Interface mutations in a minibinder against a Desulfovibrio SRPBCC protein

The target is an SRPBCC domain-containing protein from Desulfovibrio, and the sequence used may be a single domain of it.

Target sequence: MSGLFSHIMERTITVEATPWTLWKVLTEFSGYGSWNALYPEAEGAPRVGADIDAFVRLVSDKPMRTTLRVLAAEHSKELVWMARYALPGFLDMTHCFIIAPVDRYGSRFTHGIRVSGILTPLYAKALRNVAEPNLERMTQSLKARAEARR

Starting binder, 67 residues: MSRRKARRYARVMRKHYSPDRTEEEVAEIIRYAFRRGPDAGLRGLFVFAPPDSPAYRELRRVARLPD

Predicted structure:
């Protein structure tokens, strides 16, 4: 699962909101500043090939500007984006989001970040201490915000 | 990159990001990265060090040292 050159963080929750509602909260990037601890700011479009101009709290609680390239965007089902912090294979971050219906009124939400590359071992402790808590906070805040809209 | 300069970078990286690794381990990773891609290795060390941070100032100090 984890290796020297890879760090993976993943969360799965059940949300009492439809996949459509979850998608709207996830993709209203202008609203991130009010709820998203991992990405306090974001601007762009949830469209394959688009770049999202964002700030991320990945290895420090001070947000760092990051360009996220959208790799997959299927409304109410899947969103994937990545950032490359040097040459390919040096320090790459990918965030995958999967939404699935559970029943008529609920959803299962899974998302995870994979950080990989030859420089990953230099940042593994910081990722555990900064990115993982912020991913957890993002997860719970997304749930709360989506459920408030139901 | 010389072993001495790699150890200087390693001290900074250990302080801010990898305190649970030895100086030797971190220096080896840094030397390996610089052999694969010197410019990318340098960019990778600075990627999470904004200009107003202690990490940035400390890394800049090491970068000015001769190889």
């Amino acid at each position: 699962m984890s290796g020297l050159f890879s760090h993976i963080m993943e969360r799965t929750i059940t949300v009492e909101a439809t996949p459509w509602t979850l998608w709207k909260v996830l993709t209203e990037f202008s609203g991130y500043g009010s709820w998203n601890a991992l990405y306090p700011e974001a601007e762009g479009a949830p469209r394959v090939g688009a770049d999202i101009d964002a700030f991320v709290r990945l290895v420090s609680d001070k947000p760092m500007r990051t360009t996220l390239r959208v790799l997959a965007a299927e409304h109410s089902k899947e969103l994937v984006w990545m950032a490359r912090y040097a040459l390919p294979g040096f320090l790459d971050m990918t965030h995958c989001f999967i939404i699935a219906p559970v029943d008529r009124y609920g959803s299962r939400f899974t998302h995870g970040i994979r950080v990989s590359g030859i420089l990953t071992p230099l940042y593994a402790k910081a990722l555990r201490n900064v990115a993982e808590p912020n991913l957890e906070r993002m997860t719970q805040s997304l749930k709360a915000r989506a459920e408030a809209r139901r | 990159m010389s072993r001495r300069k790699a150890r200087r970078y390693a001290r900074v990286m250990r302080k801010h990001y990898s305190p649970d690794r030895t100086e030797e381990e971190v220096a080896e990773i840094i030397r390996y990265a610089f052999r694969r891609g010197p410019d990318a290795g340098l960019r990778g060390l600075f990627v999470f060090a904004p200009p107003d941070s202690p990490a940035y100032r400390e890394l800049r100090r090491v970068a000015r040292l001769p190889d």

The site is largely hydrophobic. Target Ile118 leads into a helical stretch bearing Leu119, Pro121, Leu122 and Tyr123. Loops supply Leu58, Val59, Tyr85, Ala86, Leu87, Phe90 and Leu91, a strand supplies Met64, and Lys62 and Lys125 add positive charge. All structures and outcomes described here come from model predictions, and none from experiment.

Every mutation is in the binder. Each mutant is made from and compared with the reference, the best design so far, which is initially the starting binder.

(1) V26W with I29N gives a large predicted loss. In the reference, both positions in helix 2 lie against target Leu122, and Ile29 also meets Pro121. The mutant cannot be placed reliably on the target. Tryptophan may be too bulky and asparagine too polar for this surface, but their effects cannot be separated.

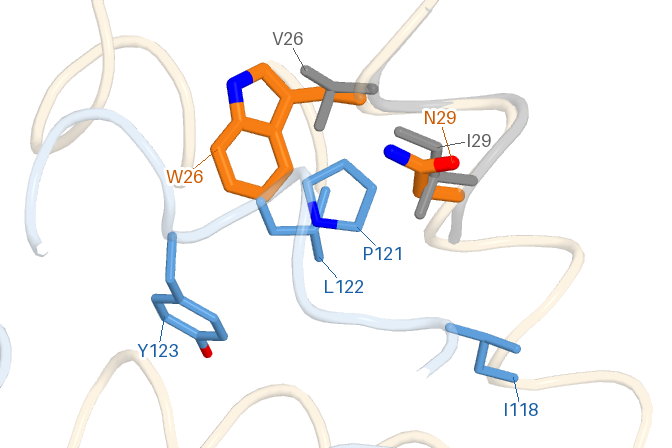
V26W and I29N laid onto the reference pose near Ile118, Pro121, Leu122 and Tyr123, with old side chains gray, new ones orange and target residues blue. Here and below, any dashes link polar atoms that lie close in one sampled model; the text goes by what most predictions agree on, which may be fewer bonds.

(2) A40Y sharply reduces predicted binding. Ala40, in helix 3, nestles against target Leu87 and Phe90, whereas the tyrosine mutant has no dependable binding mode. A space that suits a methyl group probably cannot take an aromatic ring.

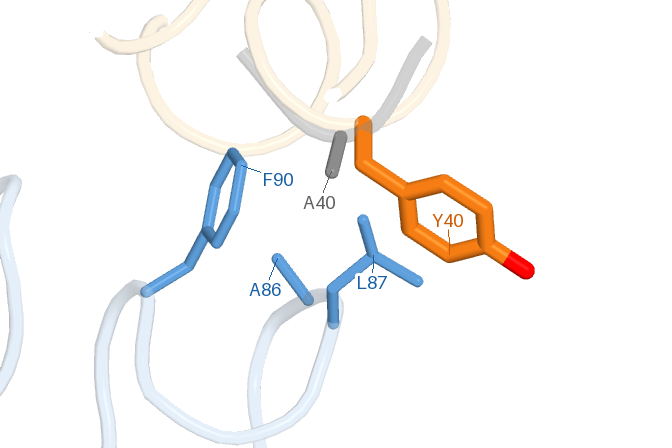
A40Y beside target Ala86, Leu87 and Phe90.

(3) With R21L, predicted binding is improved. Arg21, in the loop after helix 1, touches target Pro121 and hydrogen-bonds to its backbone. Leucine gives up that bond but covers both Pro121 and Leu122, suggesting that nonpolar contact is worth more here. Elsewhere, binder Arg43 gains a hydrogen bond to the backbone of target Ala86, while binder Ala40 leaves Leu87 and binder Gly44 loses its backbone hydrogen bond to Tyr123. This mutant becomes the reference.

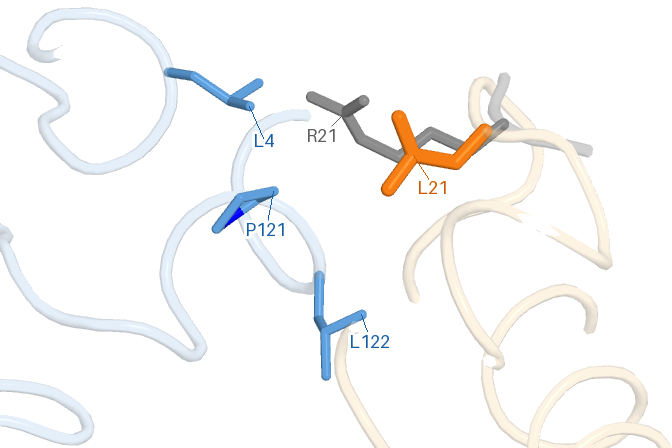
R21L with target Leu4, Pro121 and Leu122.

(4) I29M brings a large predicted loss. Methionine touches target Pro121 and Leu122 just as isoleucine does, and the contacts of binder Ala40, Arg43 and Gly44 revert to their starting pattern. These changes do not readily explain the result. The branched, less flexible isoleucine may simply fit the surface more snugly.

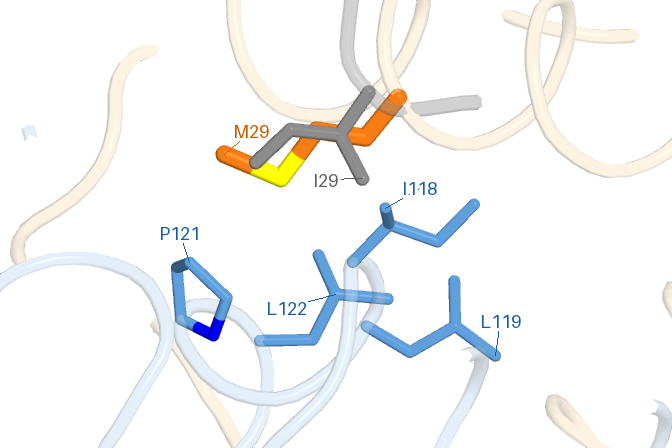
I29M with target Ile118, Leu119, Pro121 and Leu122.

(5) For I29E, predicted binding is greatly reduced. The packing of Ile29 against target Pro121 and Leu122 gives way to an uncertain pose. A carboxylate here would probably shed water without finding a charged partner in return.

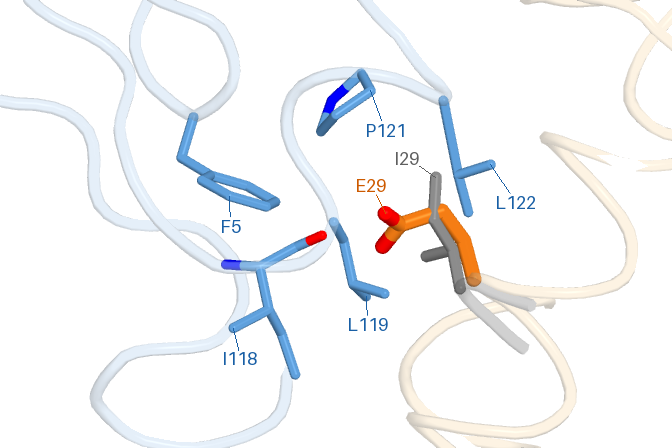
I29E amid target Phe5, Ile118, Leu119, Pro121 and Leu122.

(6) Together, F48Y and D52S produce a large predicted loss. Phe48, in the loop after helix 3, sits among target Val59, Met64, Tyr85, Leu91 and Tyr123. Tyrosine no longer reaches Met64 or Tyr85, perhaps because its hydroxyl shifts the ring in this hydrophobic pocket. Ser52 makes only a hydrogen bond to target Lys62, where Asp52 forms a salt bridge. Either change could be responsible, and a new contact between binder Met13 and target Leu122 does not compensate.

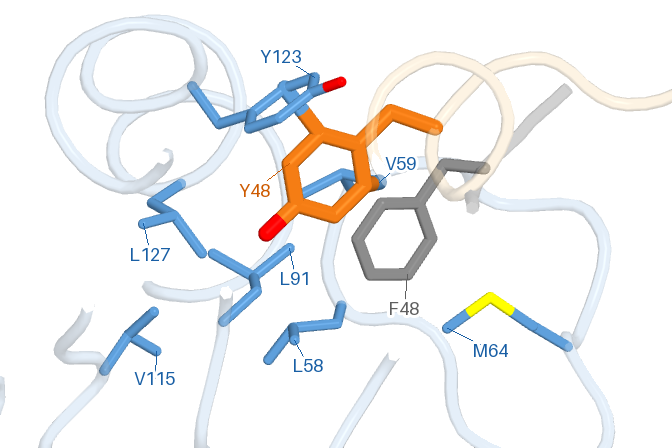
F48Y among target Leu58, Val59, Met64, Leu91, Val115, Tyr123 and Leu127.

(7) The pair Y17E and Y32F reduces predicted binding steeply. Position 17, in helix 1, still touches target Tyr123, and position 32, in helix 2, still touches Ile118, so the contacts offer no clear cause. Putting a charge in place of an aromatic ring beside Tyr123 is the more drastic change, but removing the Tyr32 hydroxyl may also matter.

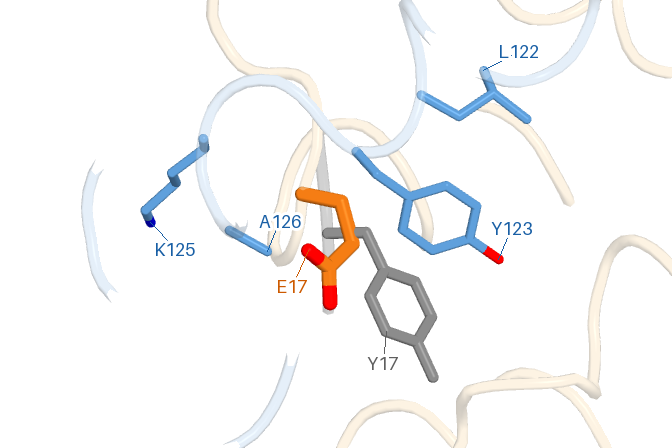
Y17E near target Leu122, Tyr123, Lys125 and Ala126.

(8) V26L combined with A40Y yields a large predicted loss. Val26 rests on target Leu122 and Ala40 on Phe90 in the reference, but no trustworthy complex emerges for the mutant. A40Y alone has the same effect in mutant 2, so little can be concluded about Leu26.

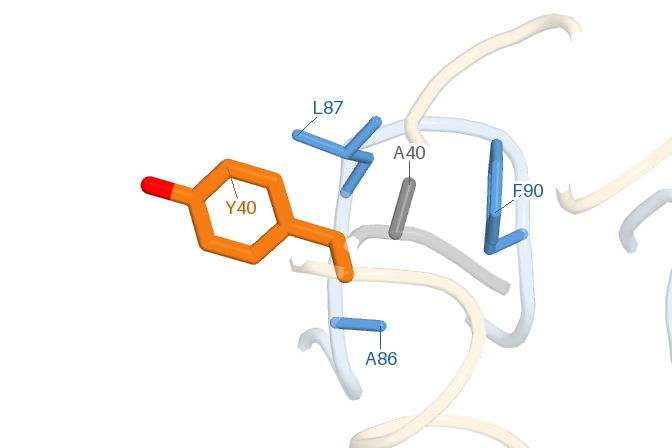
A40Y shown against target Ala86, Leu87 and Phe90.

(9) Under V26F, predicted binding is much reduced. Phenylalanine keeps valine's contact with target Leu122, but binder Ser18 loses Leu122 and binder Ala33 loses Phe90. Binder Ala40, Arg43 and Gly44 again revert to their starting contacts. The larger ring plausibly pushes neighbouring parts of the binder off the target.

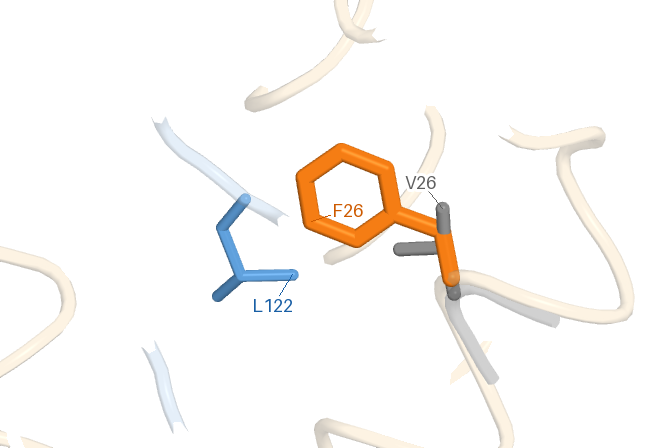
V26F next to target Leu122.

(10) H16Y with S18A gives a predicted gain. Position 16, in helix 1, has no persistent target contact as either residue. In the following loop, Ala18 lies against target Leu122 as Ser18 does, and its methyl group may suit leucine better than a hydroxyl. Binder Met13 now also meets Leu122, binder Ala33 reaches Leu119, and binder Asp20 forms a salt bridge with Lys125, while the Arg43 hydrogen bond disappears. Neither mutation can be credited alone, and both pass into the new reference.

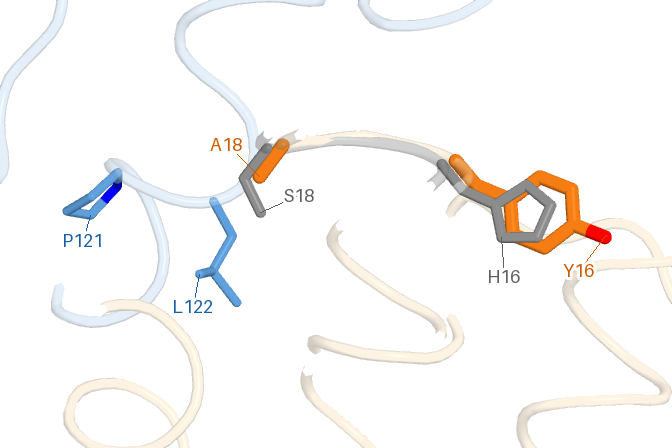
S18A and H16Y with target Pro121 and Leu122.

(11) A large predicted loss follows A33G. Ala33, in helix 2, fits against target Phe90 and Leu119, whereas glycine only grazes Phe90. Removing the methyl group probably leaves a gap, and glycine may also loosen the helix.

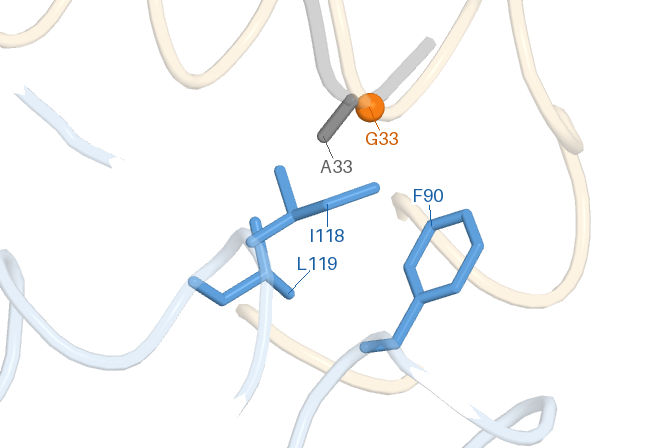
A33G facing target Phe90, Ile118 and Leu119.

(12) I29R reduces predicted binding severely. With arginine replacing the isoleucine that covers target Pro121 and Leu122, the binder's placement becomes unreliable. Both charges thus fare poorly here, as does methionine, which suggests a need for the right shape as well as hydrophobicity.

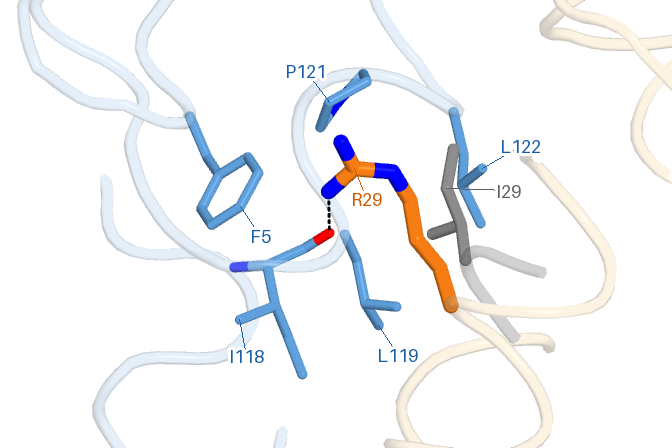
I29R amid target Phe5, Ile118, Leu119, Pro121 and Leu122.

(13) L21A results in a large predicted loss. Leu21 rests on target Pro121, and the alanine mutant has no well-defined pose. Arginine and leucine both reach Pro121, so this position appears to need length, with nonpolar character a further advantage.

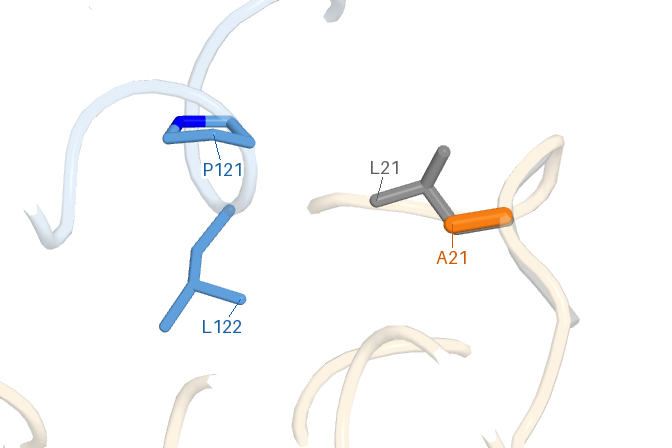
L21A beside target Pro121 and Leu122.

(14) With P50S, predicted binding is improved. Pro50, in the loop after helix 3, leans on target Lys62, which serine scarcely brushes. The contacts do not account for the gain, although a more flexible loop might seat the nearby binder residues Phe48 and Asp52 more comfortably. Ser50 is carried into the reference.

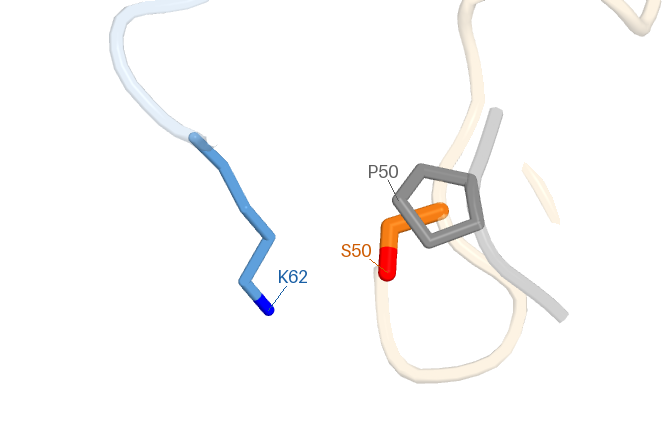
P50S near target Lys62.

(15) For D20A, predicted binding is strongly reduced. Asp20, in the loop after helix 1, forms a salt bridge with target Lys125, while alanine makes no lasting contact with the target. Binder Ala33 also loses Leu119. The charge pair probably helps hold this edge of the interface in place.

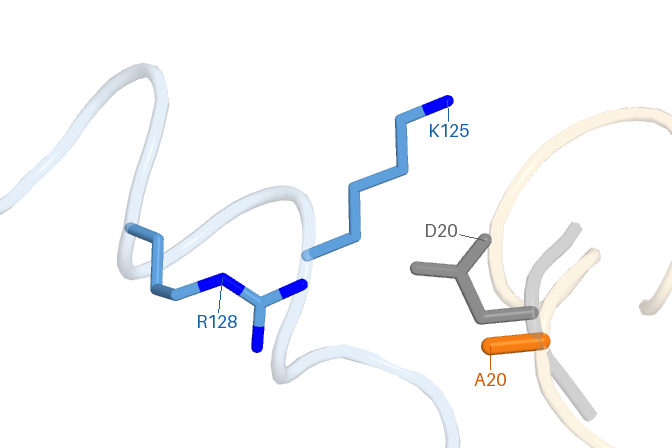
D20A with target Lys125 and Arg128.

(16) A40L leads to a large predicted loss. Ala40 touches both target Leu87 and Phe90, but leucine keeps only Leu87. Binder Tyr17 also loses Val59, binder Ala33 loses Leu119, and the salt bridge from binder Asp20 to Lys125 breaks. As with tyrosine, extra bulk here seems to displace the binder, even when that bulk is hydrophobic.

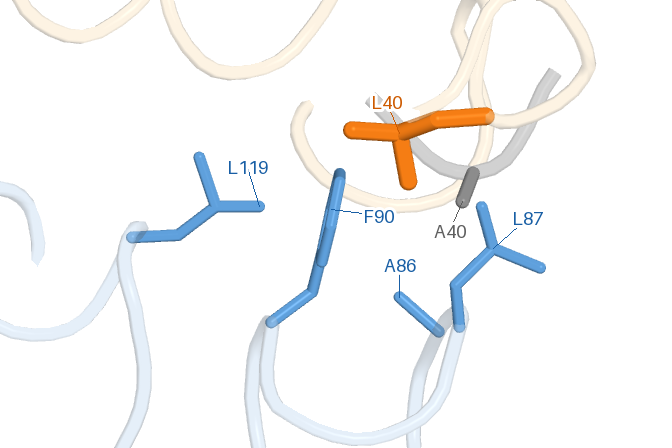
A40L beside target Ala86, Leu87, Phe90 and Leu119.

The best design overall is mutant 14, which carries H16Y, S18A, R21L and P50S. It shows a large predicted gain over the starting binder, and its interface is modelled with confidence.

Final sequence: MSRRKARRYARVMRKYYAPDLTEEEVAEIIRYAFRRGPDAGLRGLFVFASPDSPAYRELRRVARLPD

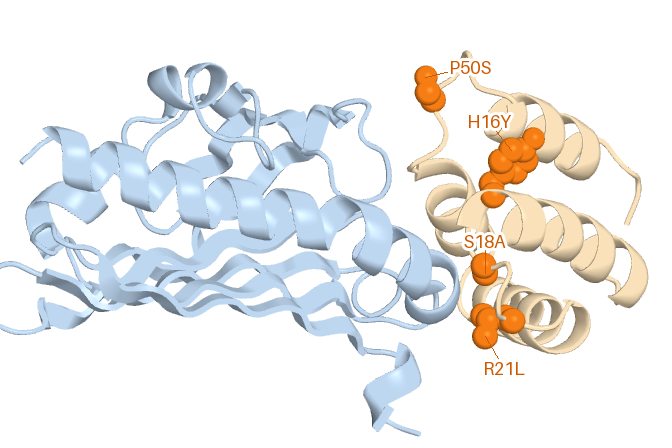
The final complex, with the target pale blue, the binder pale orange and side chains that differ from the start as orange spheres.

The predictions favor a closely fitted nonpolar cover for target Pro121 and Leu122, supplied by binder Met13, Ala18, Leu21, Val26 and Ile29. Position 21 does best with leucine, position 26 prefers valine to an aromatic ring, and position 29 prefers isoleucine to every replacement tried. Against target Leu87, Phe90 and Leu119, the favored residue is alanine, at binder positions 33 and 40.

Binder Phe48 fills the pocket of target Leu58, Val59, Met64, Tyr85, Leu91 and Tyr123, while binder Tyr17 meets Val59 and Tyr123 and binder Tyr32 meets Ile118. These aromatics seem worth keeping, though they are changed only in double mutants. Around the hydrophobic contacts, the predictions favor acids opposite the target's lysines: Asp20 for Lys125 and, less certainly, Asp52 for Lys62. Serine is preferred to proline at position 50. They disfavor added bulk at binder positions 26 and 40, charge at 29, smaller side chains at 21 and 33, and removal of the carboxylate at 20.